# Fitting a nanobody to a DUF732 protein

An arginine sits near the start of a helix in the DUF732 domain-containing protein from *Williamsia herbipolensis*, offering a long, positively charged side chain beside a stretch of leucines, isoleucines and alanines. This is the site addressed by our binder, a 120-residue nanobody.

The target sequence, possibly one domain of the protein: MTGVAAALVVSVAACGSTAAPSATGSSSSSVSPPSSASRTPSPAEQSAAAELEKAIGATRDQAFLGILQISSLQYGDLKFADDATLVATAQKTCTDLASGAPRQSVVTEVAQNYGGDTRRADFFVTQATSTFCP

The starting nanobody: QVQLQESGGGLVQPGGSLRLSCTASESTSSIFLMGWYRQISGKERELVARILSNGDFTDYSDSVKGRFTITRDNTKNTVYLQMNSLKRGDTAVYYCNAYRIKDDIVQEIWGQGTQVTVSS

Predicted starting complex, target first:
Amino acid sequence: MTGVAAALVVSVAACGSTAAPSATGSSSSSVSPPSSASRTPSPAEQSAAAELEKAIGATRDQAFLGILQISSLQYGDLKFADDATLVATAQKTCTDLASGAPRQSVVTEVAQNYGGDTRRADFFVTQATSTFCP
Amino acid sequence: QVQLQESGGGLVQPGGSLRLSCTASESTSSIFLMGWYRQISGKERELVARILSNGDFTDYSDSVKGRFTITRDNTKNTVYLQMNSLKRGDTAVYYCNAYRIKDDIVQEIWGQGTQVTVSS
């Protein structure tokens, strides 16, 4: 009597129920492309796309400033001062590197503009280098 | 004289996948933007996808969002376009494009194009 009751569990094991959900909860299939569902870009994305269009038609300084603006979506505010100061800082970054200053010391100096945040400073130095260093 | 070399085009059935590659002939340090445009026969060249070289910002046309993915490998001076769930309307010549800063100006650079044909 009791042992036969254990056989009823059989139907539960059957199948259907667990097979589907555990069809290998292996699913990275839960991963969706983040942009797949949205047909309307967010205001921030629209603004970044507009800045990018401006940068590709711009002078060196304006392209640099536009890239800082766009990248602020990822890094937080990268424009720590007015445009003239940002460009001057980037040019000084390049001059310091060309004079043999270690890159890490240049990043640490720039980080002072970001309250010590070396991640934003590292991005700034990388972009300044690619834009203003010969 | 930066040159862009595309590869990976070809013939594929609807629903299929292709991966395009574009390699710059020299260091991408001065390149700030790379991407893909396409020209469907009888139409003007249109943006497909683009990516900042030094950041993670990407920009896709609405017609390819969710199906195409652009990535980059700066150590190889290369960007990739993974094209999934291809449709007959994706048939076009795909051009790699880059923007770099040289001599205080932004310079636009184009590849030669690679044909993608989606046909059953």
């Amino acid at each position: 009597m009791t042992g036969v009751a254990a056989a009823l569990v059989v139907s539960v094991a059957a199948c259907g129920s667990t097979a589907a959900p555990s069809a290998t909860g292996s699913s990275s299939s839960s991963v969706s492309p983040p942009s797949s569902a949205s047909r309307t870009p967010s205001p921030a994305e629209q603004s970044a796309a507009a800045e990018l269009e401006k940068a590709i038609g711009a002078t060196r300084d304006q392209a640099f400033l536009g890239i800082l603006q766009i990248s602020s979506l990822q890094y937080g505010d990268l424009k720590f001062a007015d445009d003239a100061t940002l460009v001057a800082t980037a040019q000084k970054t390049c001059t310091d590197l060309a004079s043999g200053a270690p890159r890490q010391s240049v990043v640490t100096e720039v980080a002072q503009n970001y309250g010590g945040d070396t991640r934003r400073a590292d991005f700034f130095v990388t972009q300044a280098t690619s834009t203003f260093c010969p | 004289q930066v040159q862009l070399q595309e590869s990976g085009g070809g013939l594929v059935q609807p629903g299929g996948s292709l991966r395009l590659s574009c390699t710059a002939s020299e260091s991408t340090s001065s390149i700030f933007l790379m991407g893909w445009y396409r020209q469907i026969s009888g139409k003007e060249r249109e943006l497909v996808a683009r990516i900042l070289s030094n950041g993670d910002f990407t920009d896709y046309s609405d017609s390819v969002k969710g199906r195409f993915t652009i990535t980059r490998d700066n150590t190889k001076n290369t960007v990739y376009l993974q094209m999934n769930s291809l449709k007959r309307g994706d048939t076009a010549v795909y051009y790699c494009n880059a923007y770099r800063i040289k001599d205080d100006i932004v310079q636009e650079i184009w590849g030669q194009g690679t044909q993608v044909t989606v046909s059953s």

Residues are numbered sequentially along each chain, not by an antibody scheme. All structures and binding effects here are model predictions, and experiments might show something different. Each trial mutates the parent, meaning the best design so far, and is compared with it.

## 1. What do S29P, R50K and N54A do together?

Predicted binding is weaker, and the mutations are dropped. In the parent, S29 in CDR1 only grazes target S130. In CDR2, R50 lies against target L52 and forms a salt bridge with E53, while N54 rests on target T126 and hydrogen-bonds to Q127 and S130.

The variant has no reliable pose. Alanine cannot make asparagine's side-chain hydrogen bonds, lysine keeps the charge but changes its reach, and proline restricts the backbone. Any of these could be responsible.

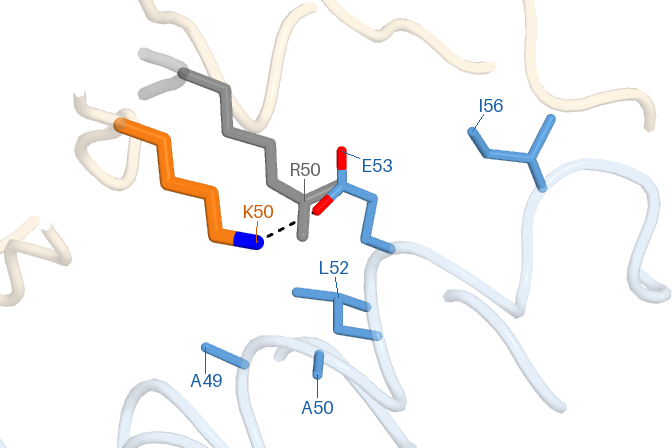
R50K near target L52, E53 and I56, with the old side chain in gray, the new one in orange and target residues in blue. These views use one predicted model apiece and draw its polar contacts as dashes; only those that persist from model to model count as bonds in the text.

## 2. What happens with I101L in CDR3?

I101L is predicted to impair binding, so isoleucine stays. It packs against target R60 and T131, whereas the leucine variant cannot be placed with confidence. The two side chains are equally large and similarly hydrophobic, which suggests that shape matters here, though the contacts do not reveal how.

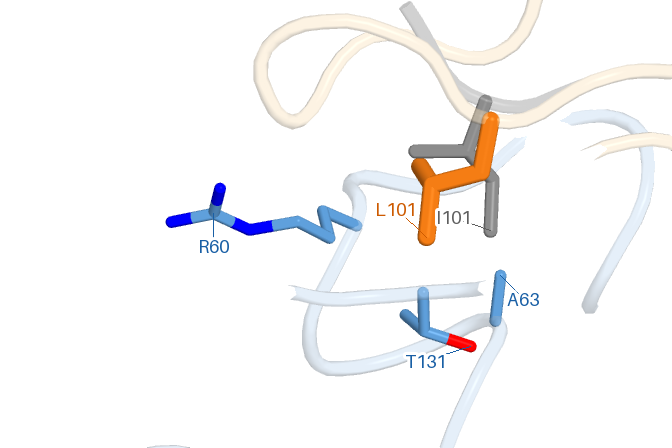
I101L laid onto the parent's pose, near target R60, A63 and T131.

## 3. How does the combination of D56P, Y99W and D104Y fare?

The predicted effect is negative, and the parent stands. Its D56 in CDR2 hydrogen-bonds to target Q74 through both backbone and side chain. In CDR3, Y99 leans on target I56, and D104 holds target R60 with a salt bridge and a backbone-to-backbone hydrogen bond.

No dependable arrangement emerges for the variant. Proline has no backbone NH to donate, tryptophan needs more room, and tyrosine cannot form a salt bridge, but the trial does not separate these costs.

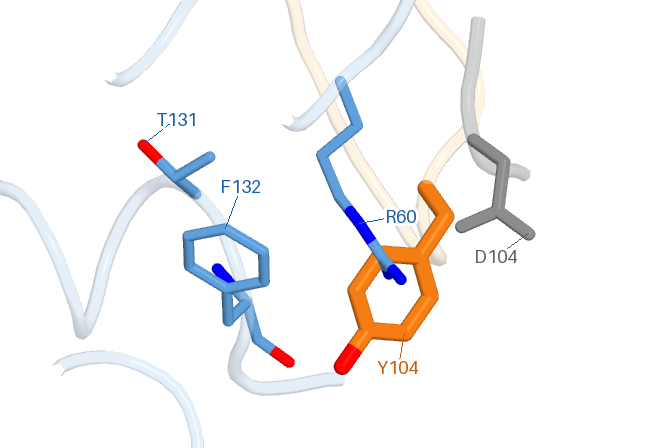
D104Y laid onto the parent's pose, near target R60, T131 and F132.

## 4. What does L33D do in CDR1?

This mutation is predicted to diminish binding and is not kept. The binder's L33 nestles against target L52 and I56, both hydrophobic. With aspartate, the way the chains meet becomes uncertain, probably because a charge would give up water there and find no partner in return.

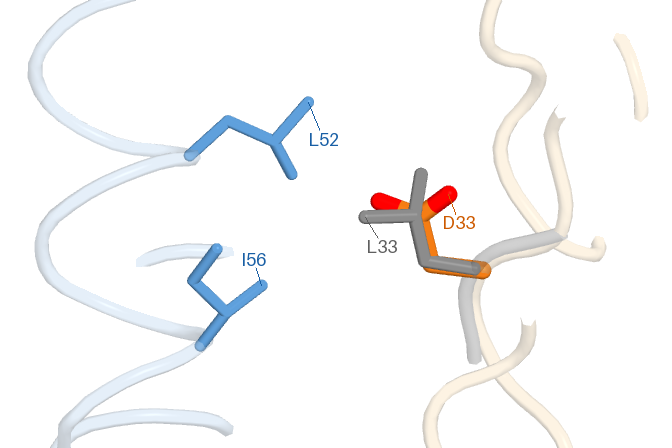
L33D laid onto the parent's pose, beside target L52 and I56.

## 5. And L33N at the same position?

Predicted binding is weaker with L33N too, so leucine remains. Asparagine is neutral and close to leucine in size, yet it gives no trustworthy pose in place of the packing on target L52 and I56. Charge alone is therefore unlikely to explain the previous result: this patch seems to prefer a nonpolar neighbor.

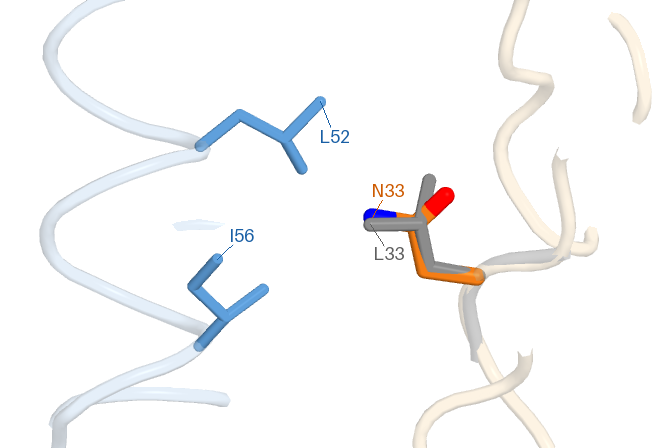
L33N laid onto the parent's pose, beside target L52 and I56.

## 6. What comes of R50V, Y99W and I101N?

Together they are predicted to impair binding, and none is carried forward. Valine cannot reproduce R50's salt bridge to target E53, tryptophan enlarges the ring next to target I56, and asparagine puts a polar group where I101 meets target R60 and T131. The variant's position is unresolved, and the blame cannot be assigned to one mutation.

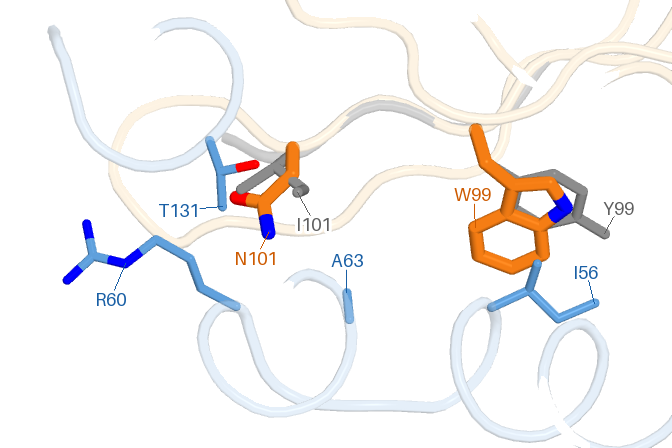
I101N and Y99W laid onto the parent's pose, near target I56, R60, A63 and T131.

## 7. How does F32H affect the design?

Its predicted effect is negative, leaving the parent unchanged. The binder's F32 in CDR1 sits against target I67, and the histidine variant finds no convincing fit. Histidine is also aromatic, but it is smaller and more polar, so it probably covers an isoleucine less well.

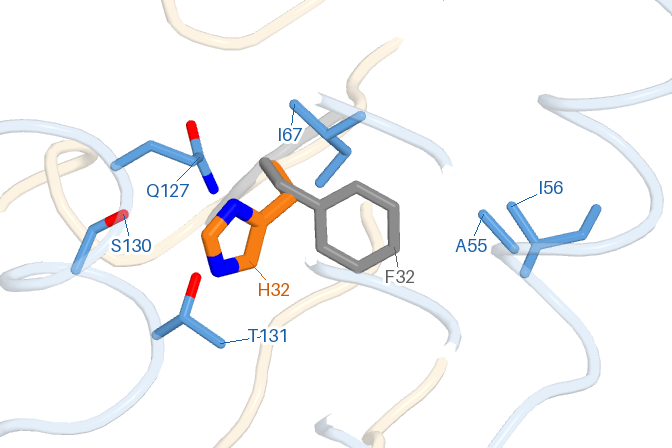
F32H laid onto the parent's pose, with target I56, I67, Q127 and T131 nearby.

## 8. What about G55D, D56E and Y99N?

Predicted binding is much stronger, and this variant becomes the parent. The binder's G55 in CDR2 only brushes target Q74 and F123, whereas D55 hydrogen-bonds to target S71 and packs against S71 and Q74. Next door, E56 keeps just a light touch on Q74, giving up the hydrogen bonds of D56. N99 contacts target I56, as the tyrosine does.

The pose also shifts, and the binder's V106 in CDR3 gains packing and a backbone-to-backbone hydrogen bond with target A58. A carboxylate suits a serine hydroxyl, making D55 a plausible contributor, but no mutation is tested alone and the shift may matter as much.

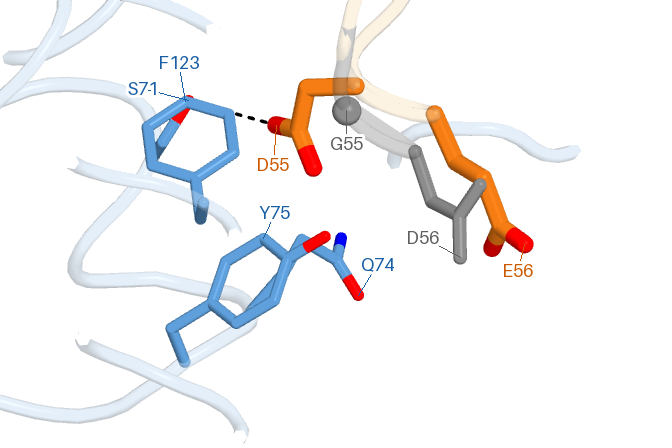
G55D and D56E near target S71, Q74, Y75 and F123.

## 9. What does I101F change?

I101F is predicted to improve binding and joins the parent. Phenylalanine keeps isoleucine's contacts with target R60 and T131 and also reaches A63 and I67, although the binder's V106 stops packing on target A58.

The broad ring appears to cover hydrophobic surface that isoleucine leaves unused. Leucine's result in the earlier parent suggests that hydrophobicity is not enough without suitable reach and shape.

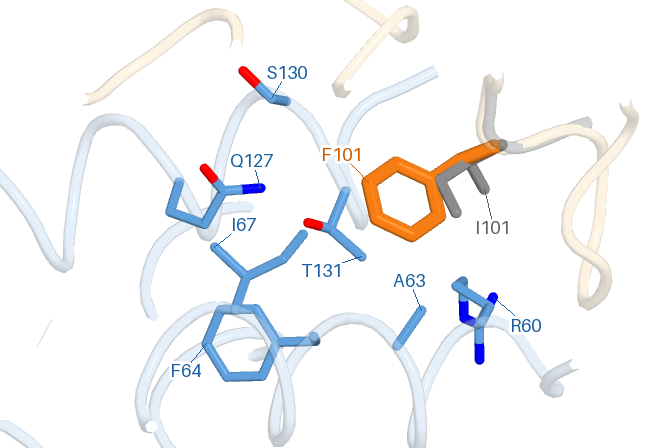
I101F among target R60, A63, F64, I67 and T131.

## 10. What follows from N99Y and D104T?

The pair is predicted to boost binding, and both are carried forward. Position 99 returns to tyrosine and still touches target I56. T104 retains the backbone-to-backbone hydrogen bond with target R60, while D104 in the parent already lacks its original salt bridge. Elsewhere, the binder's L33 loses contact with target I56.

These contacts do not explain the gain or show which mutation supplies it. They do indicate that the backbone bond to R60 can form without an acidic side chain at 104.

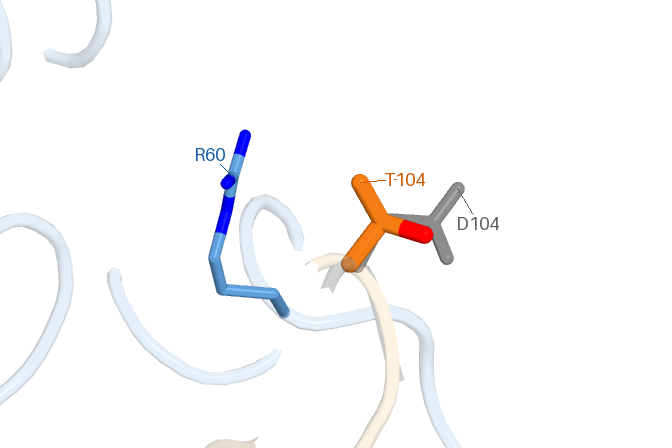
D104T beside target R60.

## 11. How do F101I and T104I play out?

Predicted binding is far weaker, so F101 and T104 stay. The variant cannot be positioned reliably. Returning to isoleucine at 101 removes the ring that spans target R60, A63, I67 and T131, while isoleucine at 104 replaces a hydroxyl with more hydrocarbon beside the backbone bond to R60.

Earlier designs hold a pose with I101, so T104I may contribute, but its effect is not isolated.

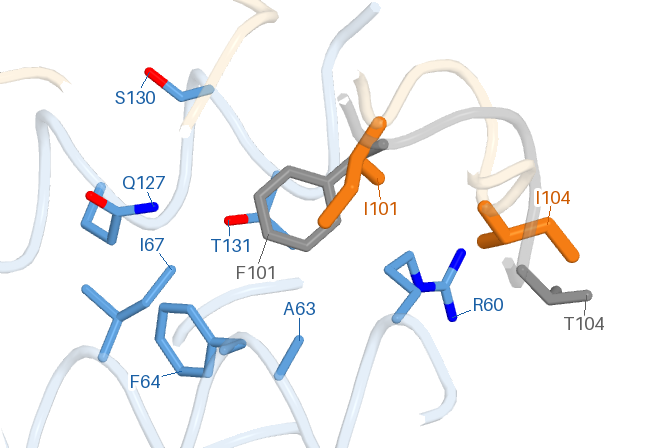
F101I and T104I laid onto the parent's pose, near target R60, A63, I67 and T131.

## 12. What is the effect of F57S in CDR2?

The predicted effect is strongly negative, and phenylalanine is retained. The binder's F57 lies among target A48, L52, I70 and L73, a hydrophobic cluster drawn from separate helical stretches. Small, polar serine probably leaves that surface uncovered, and no clear binding mode remains. As a lone mutation, this points directly to the importance of position 57.

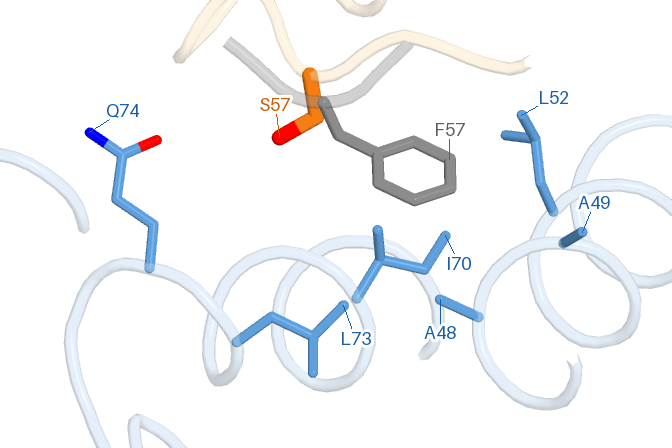
F57S laid onto the parent's pose, among target A48, L52, I70 and L73.

## 13. Where do L33W, D55A and F57S lead?

They are predicted to diminish binding sharply and are set aside. Tryptophan adds bulk where L33 meets target L52, alanine removes the carboxylate that D55 presents to target S71, and serine again takes the ring out of the hydrophobic cluster. The pose is uncertain. F57S has a large predicted cost by itself, so we learn little about the other two.

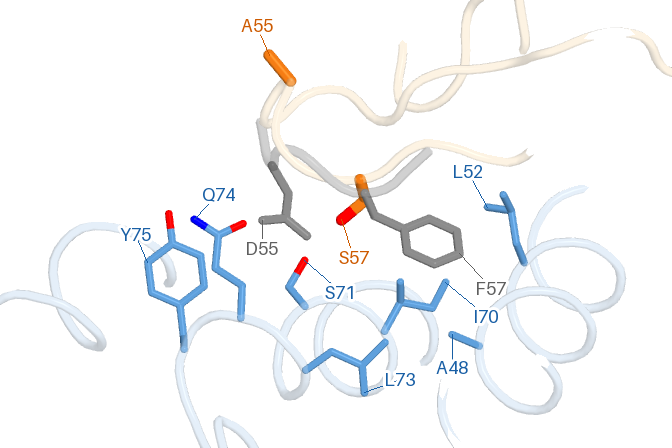
F57S and D55A laid onto the parent's pose, near target L52, I70, S71 and L73.

## 14. What does L33F do?

L33F is predicted to impair binding severely, so the parent keeps leucine and its contact with target L52. Phenylalanine is hydrophobic, yet this variant has no credible placement. Its rigid ring may be too large for the space. Together with the aspartate and asparagine results, this suggests that position 33 needs both nonpolar character and modest size.

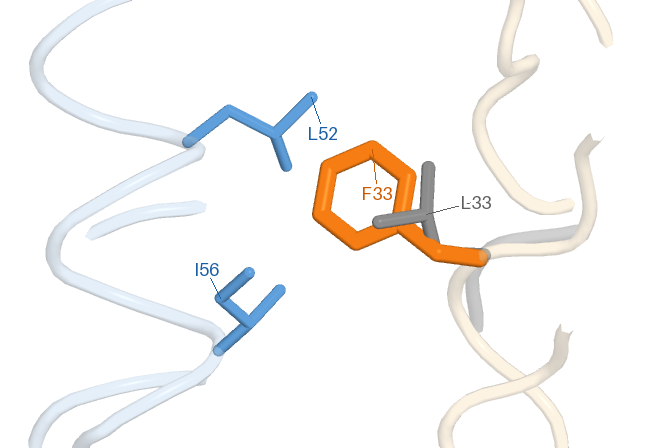
L33F laid onto the parent's pose, beside target L52 and I56.

## 15. How do S29D, F57I and T104I compare with the parent?

Predicted binding is much weaker, and the mutations are discarded. In the parent, S29 has a backbone hydrogen bond to target S130, F57 covers target A48, L52, I70 and L73, and T104 pairs its backbone with that of target R60.

The variant does not settle into a believable complex. Isoleucine may be too small to stand in for the ring at 57, but the new charge at 29 or the lost hydroxyl at 104 could also be at fault.

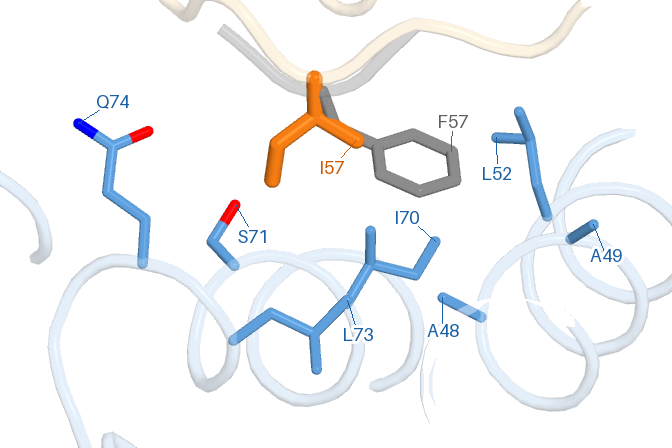
F57I laid onto the parent's pose, among target A48, L52, I70 and L73.

## What this target wants

The best design comes from trial 10 and differs from the start by G55D, D56E, I101F and D104T. Its predicted binding is much stronger, and its interface is modelled with confidence.

Its sequence: QVQLQESGGGLVQPGGSLRLSCTASESTSSIFLMGWYRQISGKERELVARILSNDEFTDYSDSVKGRFTITRDNTKNTVYLQMNSLKRGDTAVYYCNAYRFKDTIVQEIWGQGTQVTVSS

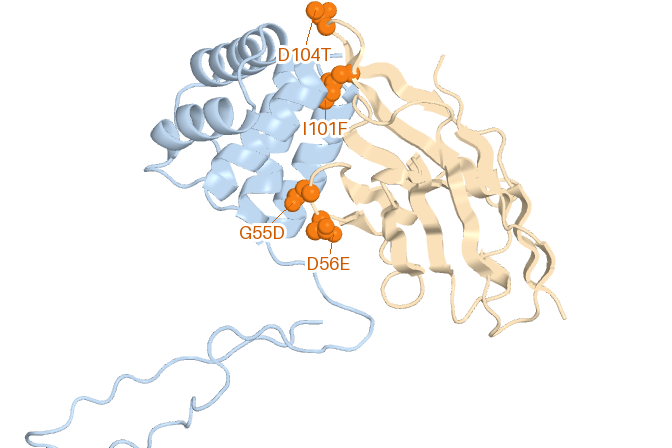
The final complex, with the target in pale blue, the binder in pale orange and side chains that differ from the start as orange spheres.

The predictions favor well-fitted hydrophobic side chains, with the clearest evidence coming from single mutations. They favor phenylalanine at binder position 57 against target A48, L52, I70 and L73, at 101 across target R60, A63, I67 and T131, and at 32 against target I67. Position 33 does best with leucine beside target L52. The binder's Y99 and V106 add cover for target I56.

Polar contacts complete the modelled interface, though none is tested in isolation. The binder's R50 pairs with target E53, N54 with target Q127 and S130, and D55 with target S71. Backbone hydrogen bonds link binder S29 to target S130, E56 to target Q74, and D103 and T104 to target R60, so that arginine is held by hydrogen bonds and packing without a salt bridge.

The predictions argue against polar replacements at binder positions 32, 33 and 57, an aromatic ring at 33, and leucine at 101. Isoleucine at 104 also deserves caution, although it appears only alongside other mutations.